# Editing a minibinder against a Bacillaceae ATP-grasp protein

The target was an ATP-grasp domain-containing protein from Bacillaceae.

Target sequence: MNTPTVGILVGGLIYSGIKTNRSDLEQISFYEEACIQYGLCPCFFRLKDIKLETDQINALVKGDKGKYELKVITIPKIIHNRGLFFRNESKIKIKNLQKTGVIIFNDRNRYGKWGVHEILMKNEELQPHLPETKRASSLNFIEMLEKHKQLIIKPSGGSLGGGVVMVEKKDSELWEVCYNQKRESFANDWPDIIRKKVLNKNYIIQERIQLAQYQGSPFDLRVSVQKNGLGEWQVTGVVGKVAKIGNYVTNVAKGGTCKTLTELLSDYSNLDFKEVYQSIEDFSIKAVTELNKYFPNLADVGLDIGLTTEGFPMFIECNCRDLRITFKKAQMHEVWKATYTTPISYARYLFDSKII

Starting binder sequence: MSKSQKIVESIDGDSDDGDLTYDTVIELARELLPAYQAAMESDKYDLLAFDDDDDFDGYDLSNPLFAFRVLAAYSDLREELYEAVASN

Modelled complex:
């Protein structure tokens, strides 16, 4: 009797943490528990550990003494990718592995903001949830300045808020730009910071929508959306990140806190939890279903959204390698565990449905 | 190739990892942080937008701006490192 092995493909840092028993970002025990529940065995490996010529990997497997050991095993037929890859050689290696018939869900985990926006815009039911967005150009900037009181100019790809410029209308012919802790007013003569970014085709210009706040601080929501043991998309959990008091940016890494949706809605007597949650769920499922048309192996997604004061979800970004730690920080232990269990249940579904 | 370039490239898990650990990633990010901040404040180091995750392909990791962006985008940086970037 063979218990099938599911492969967990990880990046170098998570791999090193498993070897040294110092992994805070991936809860290995939850993979173990989920695999027991679904009649699977987990193994952990990097791209460099794959030997296609011999159909083998040198994987981390839990040994007889309860510690992870290196073992040479046959390449698993079902792989959950938790890694991000930036080198072309790495992406080619993943494609070559897939050509052997191996199923890798989330084989690609990073997407540009413009590309995601274009895909979501194809669904008319999603369009009200999308802030107006244009590629950067002088014409598009003029057009967007005429339409909106507040704009964000940001790179299409990037992280940690690098390159972000905010623009606010102060009067009919006067605007203010905010960047790098500086503020500068302008009219028809654009500051250099704006000209450089607006003329760079790899930037986007986006409407800045007024979103709900919690006790005067902005927040956004992380929505975990995953394929389950029936092969169907579900919302596994919703959690908020609240900015530190005095910050106008929702970057929770700067001393912010994590809150449940119930806590966040407590300031809004006009909002019903069930109605808001259903609205988030409906949007999230439609969004990932649209993305799935273009990324057929996508199965595990973290969406960042905001809410209007009426509880209407507004799309912010898509993170296909979801960092699940936010649920732990909000003390949502069962949801945190479910974010590991659900993808393993999907791996079981793939094993059973593929008759490989 | 420098030690820092080797560490950044090994994040994919497809190349030699050198001394890749949480501690070495955090130390490298802290070393790169001043250059990253200076680049964001300078017109020499404009942050280029990318349309998809392939935007990082082939860029020069000896440039502290790009090295830091790879660490931020493709590593699992610890919370205190993210806080340090956001606070400074």
């Amino acid at each position: 009797m063979n218990t099938p092995t599911v492969g967990i493909l990880v990046g170098g840092l998570i791999y090193s943490g498993i070897k040294t028993n110092r992994s805070d970002l991936e809860q290995i025990s939850f993979y173990e528990e989920a695999c027991i529940q679904y009649g699977l065995c987990p193994c952990f490996f990097r791209l460099k550990d794959i030997k296609l010529e011999t159909d083998q990997i040198n994987a981390l497997v839990k040994g007889d003494k309860g510690k992870y050991e290196l073992k040479v095993i046959t390449i698993p037929k079902i792989i959950h990718n938790r890694g991000l890859f930036f080198r072309n050689e790495s992406k080619i290696k993943i494609k070559n592995l897939q050509k052997t018939g191996v199923i890798i869900f989330n084989d690609r985990n990073r997407y540009g903001k413009w590309g995601v926006h274009e895909i979501l815009m194809k669904n008319e039911e999603l369009q009200p949830h999308l802030p107006e967005t244009k590629r950067a150009s002088s014409l598009n900037f003029i057009e967007m300045l005429e339409k909106h009181k507040q704009l964000i100019i940001k790179p299409s790809g990037g992280s940690l808020g690098g390159g972000v410029v905010m623009v606010e209308k102060k009067d009919s012919e006067l605007w203010e730009v905010c960047y790098n802790q500086k503020r500068e007013s302008f009219a028809n003569d654009w500051p250099d910071i704006i000209r450089k970014k607006v003329l760079n085709k790899n930037y986007i210009i986006q409407e800045r929508i007024q979103l709900a706040q919690y006790q005067g601080s902005p927040f956004d929501l992380r929505v975990s959306v995953q394929k389950n043991g029936l092969g169907e998309w579900q919302v596994t959990g919703v959690v908020g990140k609240v900015a530190k008091i005095g910050n106008y940016v929702t970057n929770v890494a700067k001393g912010g806190t994590c809150k449940t949706l119930t806590e966040l809605l407590s300031d809004y007597s006009n909002l019903d939890f069930k109605e808001v949650y259903q609205s988030i769920e409906d949007f999230s499922i439609k969004a990932v279903t649209e993305l799935n048309k273009y990324f057929p192996n996508l199965a595990d997604v973290g969406l960042d959204i905001g809410l209007t004061t009426e509880g209407f979800p507004m799309f912010i970004e898509c993170n296909c390698r979801d960092l699940r730690i936010t649920f732990k920080k909000a003390q949502m232990h069962e949801v945190w565990k479910a974010t590991y269990t659900t993808p393993i249940s999907y791996a079981r579904y793939l094993f059973d449905s593929k008759i490989i | 190739m420098s030690k820092s370039q080797k560490i950044v490239e090994s994040i994919d898990g497809d190349s030699d990892d050198g001394d890749l650990t949480y501690d070495t990633v955090i130390e490298l990010a802290r070393e790169l942080l001043p250059a990253y901040q200076a680049a964001m404040e300078s017109d020499k180091y404009d942050l280029l937008a990318f349309d998809d995750d392939d935007d990082f392909d082939g860029y020069d990791l000896s440039n502290p701006l790009f090295a830091f962006r790879v660490l931020a985008a493709y590593s699992d940086l610890r919370e205190e490192l993210y806080e340090a970037v956001a606070s400074n």

All structures and binding effects here are computed, and only experiments could confirm them.

## The binder's acidic loop and first helix

The first design, p.Asp53Met/p.Asp54Ala/p.Ala86Ile, came out far behind the starting binder in the prediction. Binder Asp53 had formed a salt bridge with target Arg108, Asp54 had grazed target Lys91, and Ala86 had contacted target Lys254. Removing acids beside basic residues may have hurt, but the new complex could not be modelled reliably.

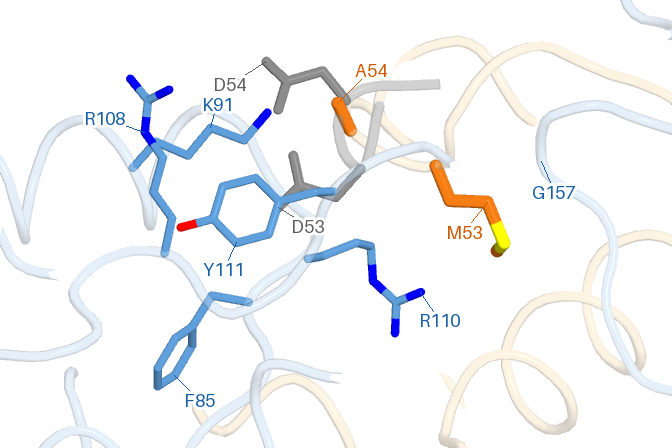
The edits p.Asp53Met/p.Asp54Ala near target Lys91, Arg108 and Arg110, with old side chains gray, new ones orange and target residues blue. Dashes in these pictures mark polar contacts in a single prediction; a bond that most other predictions lack is treated as absent in the text.

Also made from the starting binder, p.Asp12Leu/p.Tyr45Glu/p.Tyr74Pro ranked far worse. Binder Asp12 had hydrogen-bonded to target Ser90 and the backbone of Phe86 and Arg87, which leucine's side chain cannot do. Binder Tyr74 had rested on target Leu84, while Tyr45 had no regular partner. No dependable structure emerged to show what went missing.

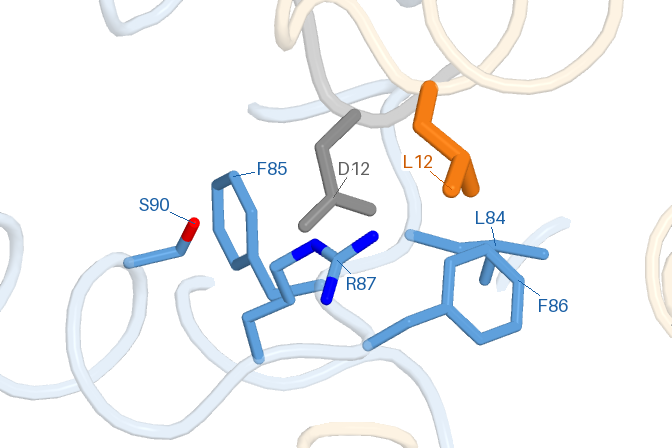
The edit p.Asp12Leu beside target Phe86, Arg87 and Ser90.

With p.Asp12Glu/p.Tyr82Gln/p.Ala86Glu, the predicted effect was positive, and this became the running best. Binder Glu12 kept aspartate's hydrogen bonds and added a salt bridge to target Arg87, plausibly through its longer reach. Binder Glu9 also paired with that arginine. These gains may have outweighed the lighter contacts of binder Gln82 and Glu86 around target Leu160 and Lys254.

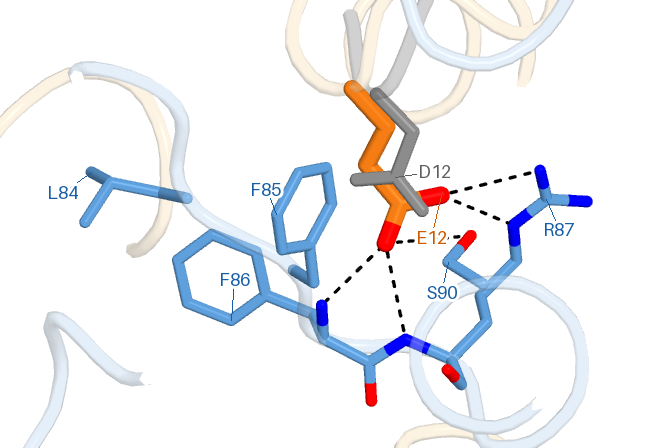
The edit p.Asp12Glu with target Phe85, Phe86, Arg87 and Ser90.

## Around target Arg22, Leu25 and Phe86

The design p.Asp19Gly/p.Asp23Arg/p.Tyr74Gly ranked worse than the running best. The binder lost salt bridges from Asp19 to target Arg46 and from Asp23 to target Arg22, and its Gly74 only brushed target Leu84. Poorer charge pairing was a likely contributor, though no edit was tested alone.

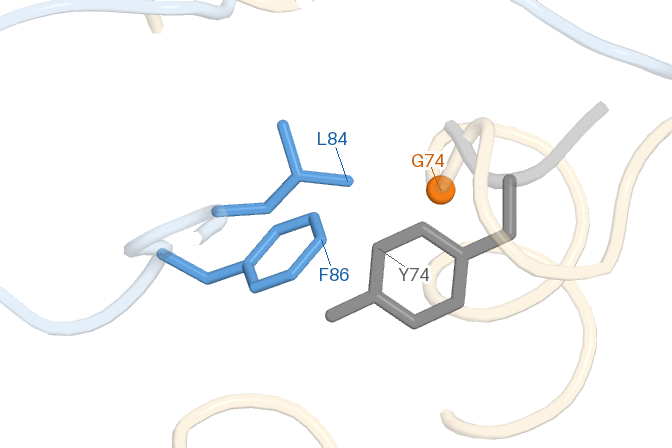
The edit p.Tyr74Gly near target Leu84 and Phe86, with the old binder overlaid on the new pose.

Next, p.Met40Gly/p.Phe56Met/p.Asp76Lys was predicted to bind much more weakly. Binder Gly40 lost methionine's contacts with target Gly162 and Asn180, and binder Met56 gave up packing and a backbone hydrogen bond with target Phe86. The new Lys76 paired with target Asp24, but the binder shifted, and its Gly13 lost backbone bonds to target Leu47 and Lys48.

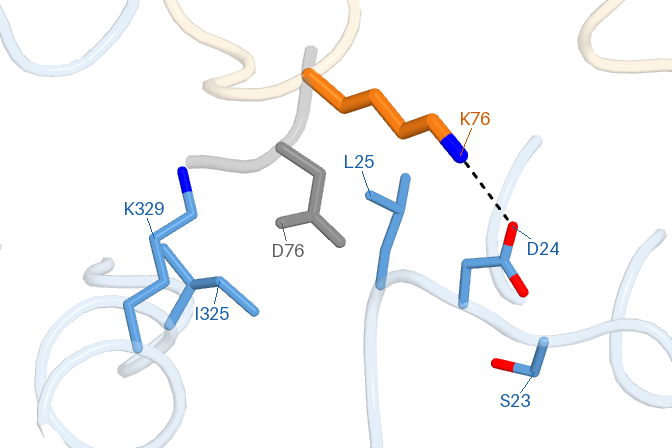
The edit p.Asp76Lys among target Asp24, Leu25 and Lys329.

For p.Tyr22His/p.Phe56Pro, the predicted effect was negative. Binder His22 still lay against target Arg22 and also reached Leu25, but binder Pro56 let go of target Phe86. Proline has neither an aromatic ring nor a backbone NH, which could explain the lost packing and hydrogen bond.

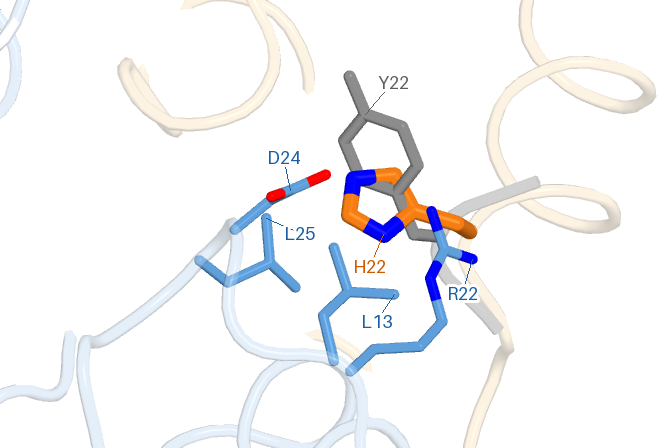
The edit p.Tyr22His beside target Leu13, Arg22 and Leu25.

## The binder's long loop and fourth helix

The pair p.Asp46Tyr/p.Leu77Trp ranked about level with the running best and was not kept. Binder Tyr46 traded a salt bridge with target Lys197 for packing on Lys196 and Tyr203, while binder Asp43 switched from target Lys196 to Lys197, perhaps compensating. Binder Trp77 retained target Leu13 but lost Leu25.

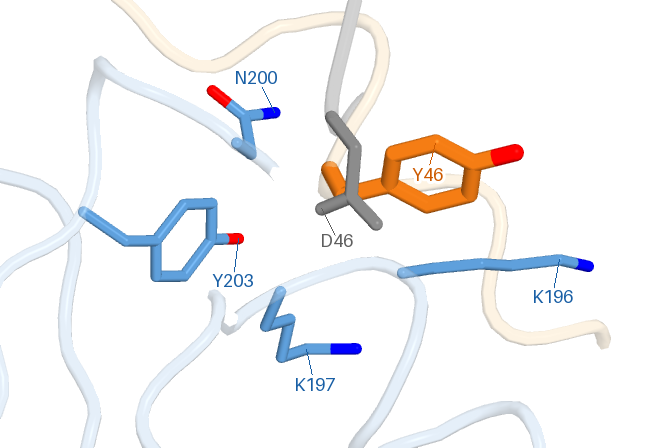
The edit p.Asp46Tyr with target Lys196, Lys197, Asn200 and Tyr203.

The prediction put p.Asp55Gln/p.Ser75Val/p.Asp76Lys far behind. The replaced binder residues had touched target Asn88, Leu323 and, faintly, Leu25, respectively. The variant's placement was too uncertain to explain the result, although Lys76 had now appeared in two large setbacks.

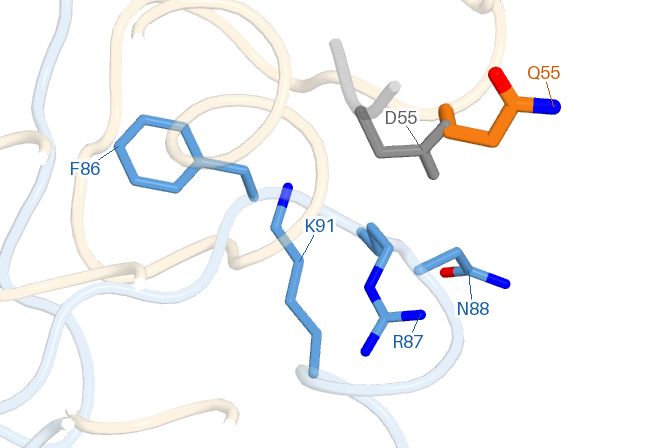
The edit p.Asp55Gln near target Asn88 and Lys91, with the variant overlaid on the earlier pose.

The design p.Val25Leu/p.Asp52Thr/p.Glu79Tyr ranked worse. Binder Leu25 preserved packing on target Leu13, and position 52 stayed loosely engaged near target Arg108 and Gly112. Binder Tyr79 exchanged a salt bridge with target Lys329 for packing on Ala253 and Lys254, possibly a poor trade.

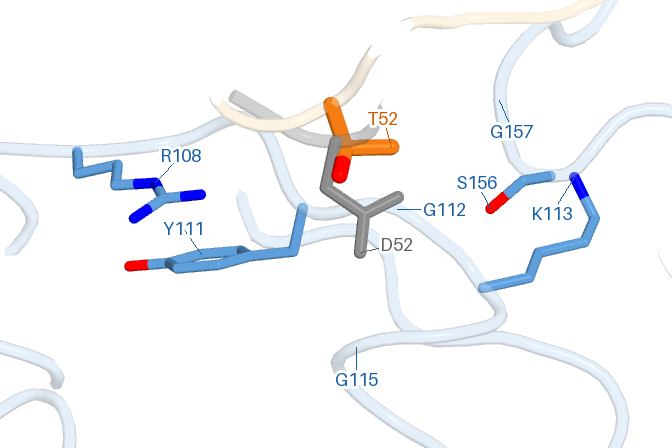
The edit p.Asp52Thr near target Arg108, Tyr111, Gly112 and Gly157.

The combination p.Val25Met/p.Ala49Val/p.Ala73Ser was predicted to bind more tightly and became the running best. Binder Val49 kept alanine's contacts with target Asn202 and Tyr203 and added Pro155, suggesting that a small branched side chain filled spare room. Binder Ser73 gained a hydrogen bond through its backbone to target Ser159. Binder Met25 only skimmed target Leu13, which the binder's Tyr22 now covered.

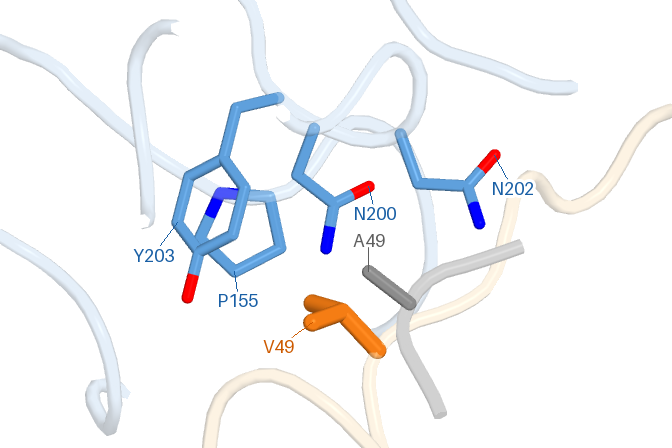
The edit p.Ala49Val beside target Pro155, Asn202 and Tyr203.

## The target surfaces near Arg87 and Pro155

On that background, p.Glu9Gln/p.Asp14Tyr/p.Val49Phe had a strongly negative predicted effect. Binder Glu9 and Asp14 had both formed salt bridges with target Arg87, and Asp14 another with target Lys93. Both charges were removed, and Phe49 may have crowded valine's place between target Pro155 and Tyr203. Without a trustworthy model of the complex, these explanations stayed tentative.

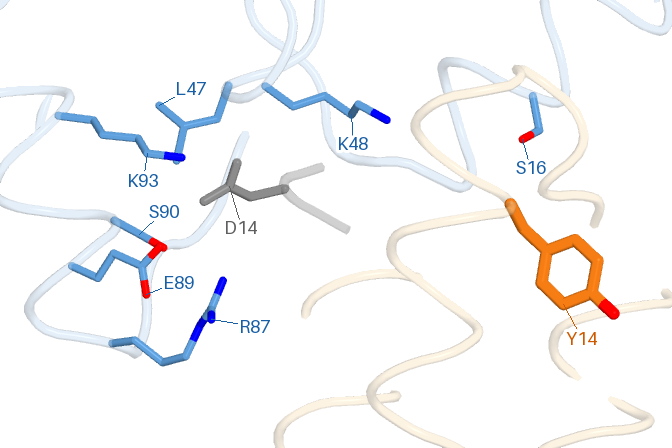
The edit p.Asp14Tyr near target Leu47, Arg87 and Lys93, with the variant overlaid on the earlier pose.

The design p.Met40Val/p.Tyr74Asp came out ahead in the prediction and was carried forward. Binder Val40 settled against target Gly162, which methionine had by then only grazed. Binder Asp74 kept target Leu84 but lost Phe86 and Gly158. The binder also moved, bringing its Tyr22 onto target Ser16 and Gly17 and its Asp14 backbone into a hydrogen bond with target Arg87. That repositioning may have mattered more than either local change.

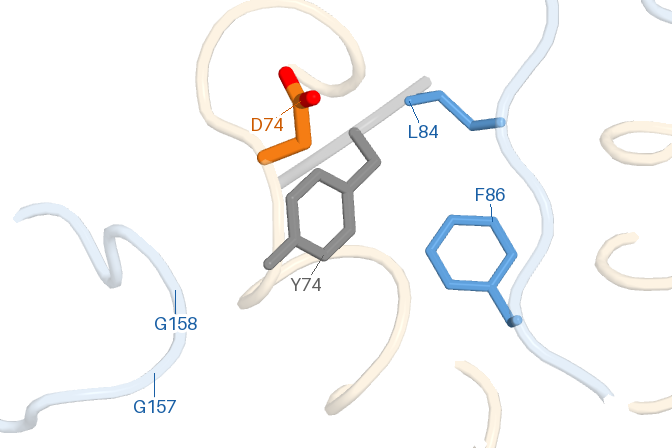
The edit p.Tyr74Asp with target Leu84, Phe86 and Gly158.

Against the new running best, p.Ile11Leu/p.Tyr22Asp/p.Val49Trp ranked far worse. Binder Leu11 gained packing on target Phe86, but Asp22 surrendered tyrosine's broad contact with target Leu13, Ser16, Gly17 and Arg22. Binder Trp49 lay against target Gly157 and Asn202, leaving Pro155 and Tyr203, perhaps because it was too bulky for valine's site.

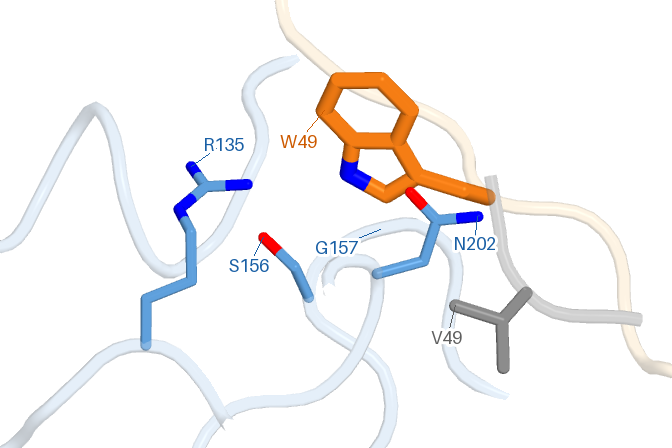
The edit p.Val49Trp near target Gly157 and Asn202, with the old binder overlaid on the new pose.

With p.Gly13Arg/p.Thr21Tyr/p.Asn88Gln, the binder was predicted to bind far more weakly. Its Gly13 had made backbone hydrogen bonds with target Leu47 and Lys48, a close approach that might not accommodate arginine. Binder Thr21 had brushed target Ser16, and binder Asn88 had hydrogen-bonded to target Arg22. The variant could not be placed with confidence, leaving the cause open.

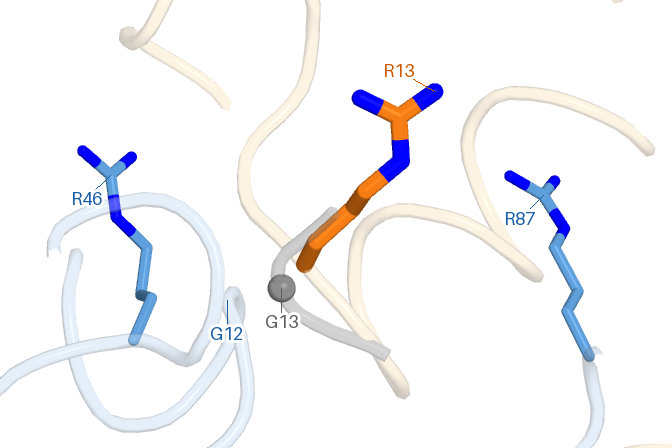
The edit p.Gly13Arg near target Gly12, Arg46 and Arg87.

The design p.Val49Ile/p.Asp54Glu came out behind in the prediction. Binder Ile49 kept target Pro155 and Tyr203 but swapped Asn202 for Leu160, and binder Glu54 lost the backbone hydrogen bond to target Arg110. The binder's Asp52 took over that bond, while its Tyr45 and Phe50 lost packing. Even modest added bulk seemed enough to rearrange this loop.

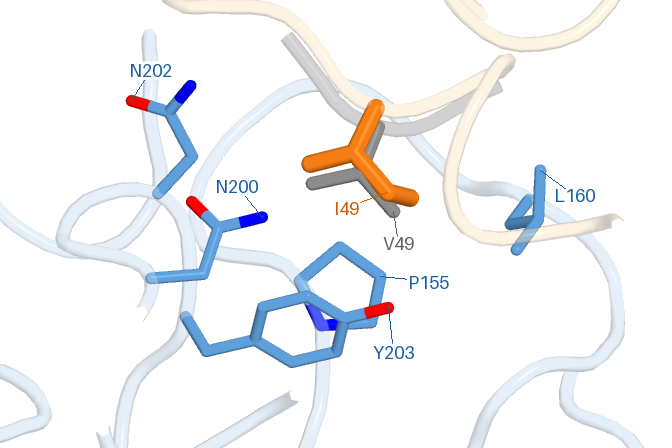
The edit p.Val49Ile among target Pro155, Leu160, Asn202 and Tyr203.

## The whole interface

The best design overall carried p.Asp12Glu/p.Val25Met/p.Met40Val/p.Ala49Val/p.Ala73Ser/p.Tyr74Asp/p.Tyr82Gln/p.Ala86Glu. It ranked far better than the start, and its interface was predicted with confidence.

Final binder sequence: MSKSQKIVESIEGDSDDGDLTYDTMIELARELLPAYQAAVESDKYDLLVFDDDDDFDGYDLSNPLFAFRVLASDSDLREELQEAVESN

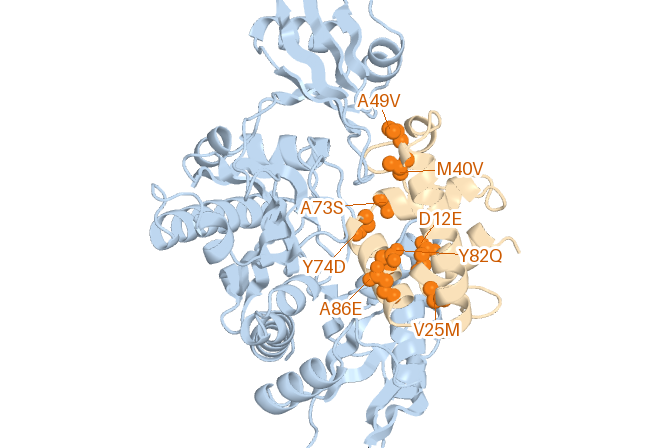
The final complex, with the target pale blue, the binder pale orange and side chains that differ from the start as orange spheres.

The predictions favored acidic binder side chains facing this target's arginines and lysines: Glu9 and Glu12 at Arg87, Asp14 at Lys93, Asp19 at Arg46, Asp23 at Arg22, Asp53 at Arg108 and Glu79 at Lys329. They also favored binder Gly13 for a close backbone approach, aromatic Tyr22 and Phe56 against target Leu13 and Phe86, and compact Val40 and Val49 against target Gly162 and Pro155.

Because edits came in groups, each preference remained an inference. Taken together, the predictions argued against stripping those acids, replacing binder Gly13 or those aromatic rings, putting lysine at binder position 76, or going larger than valine at position 49.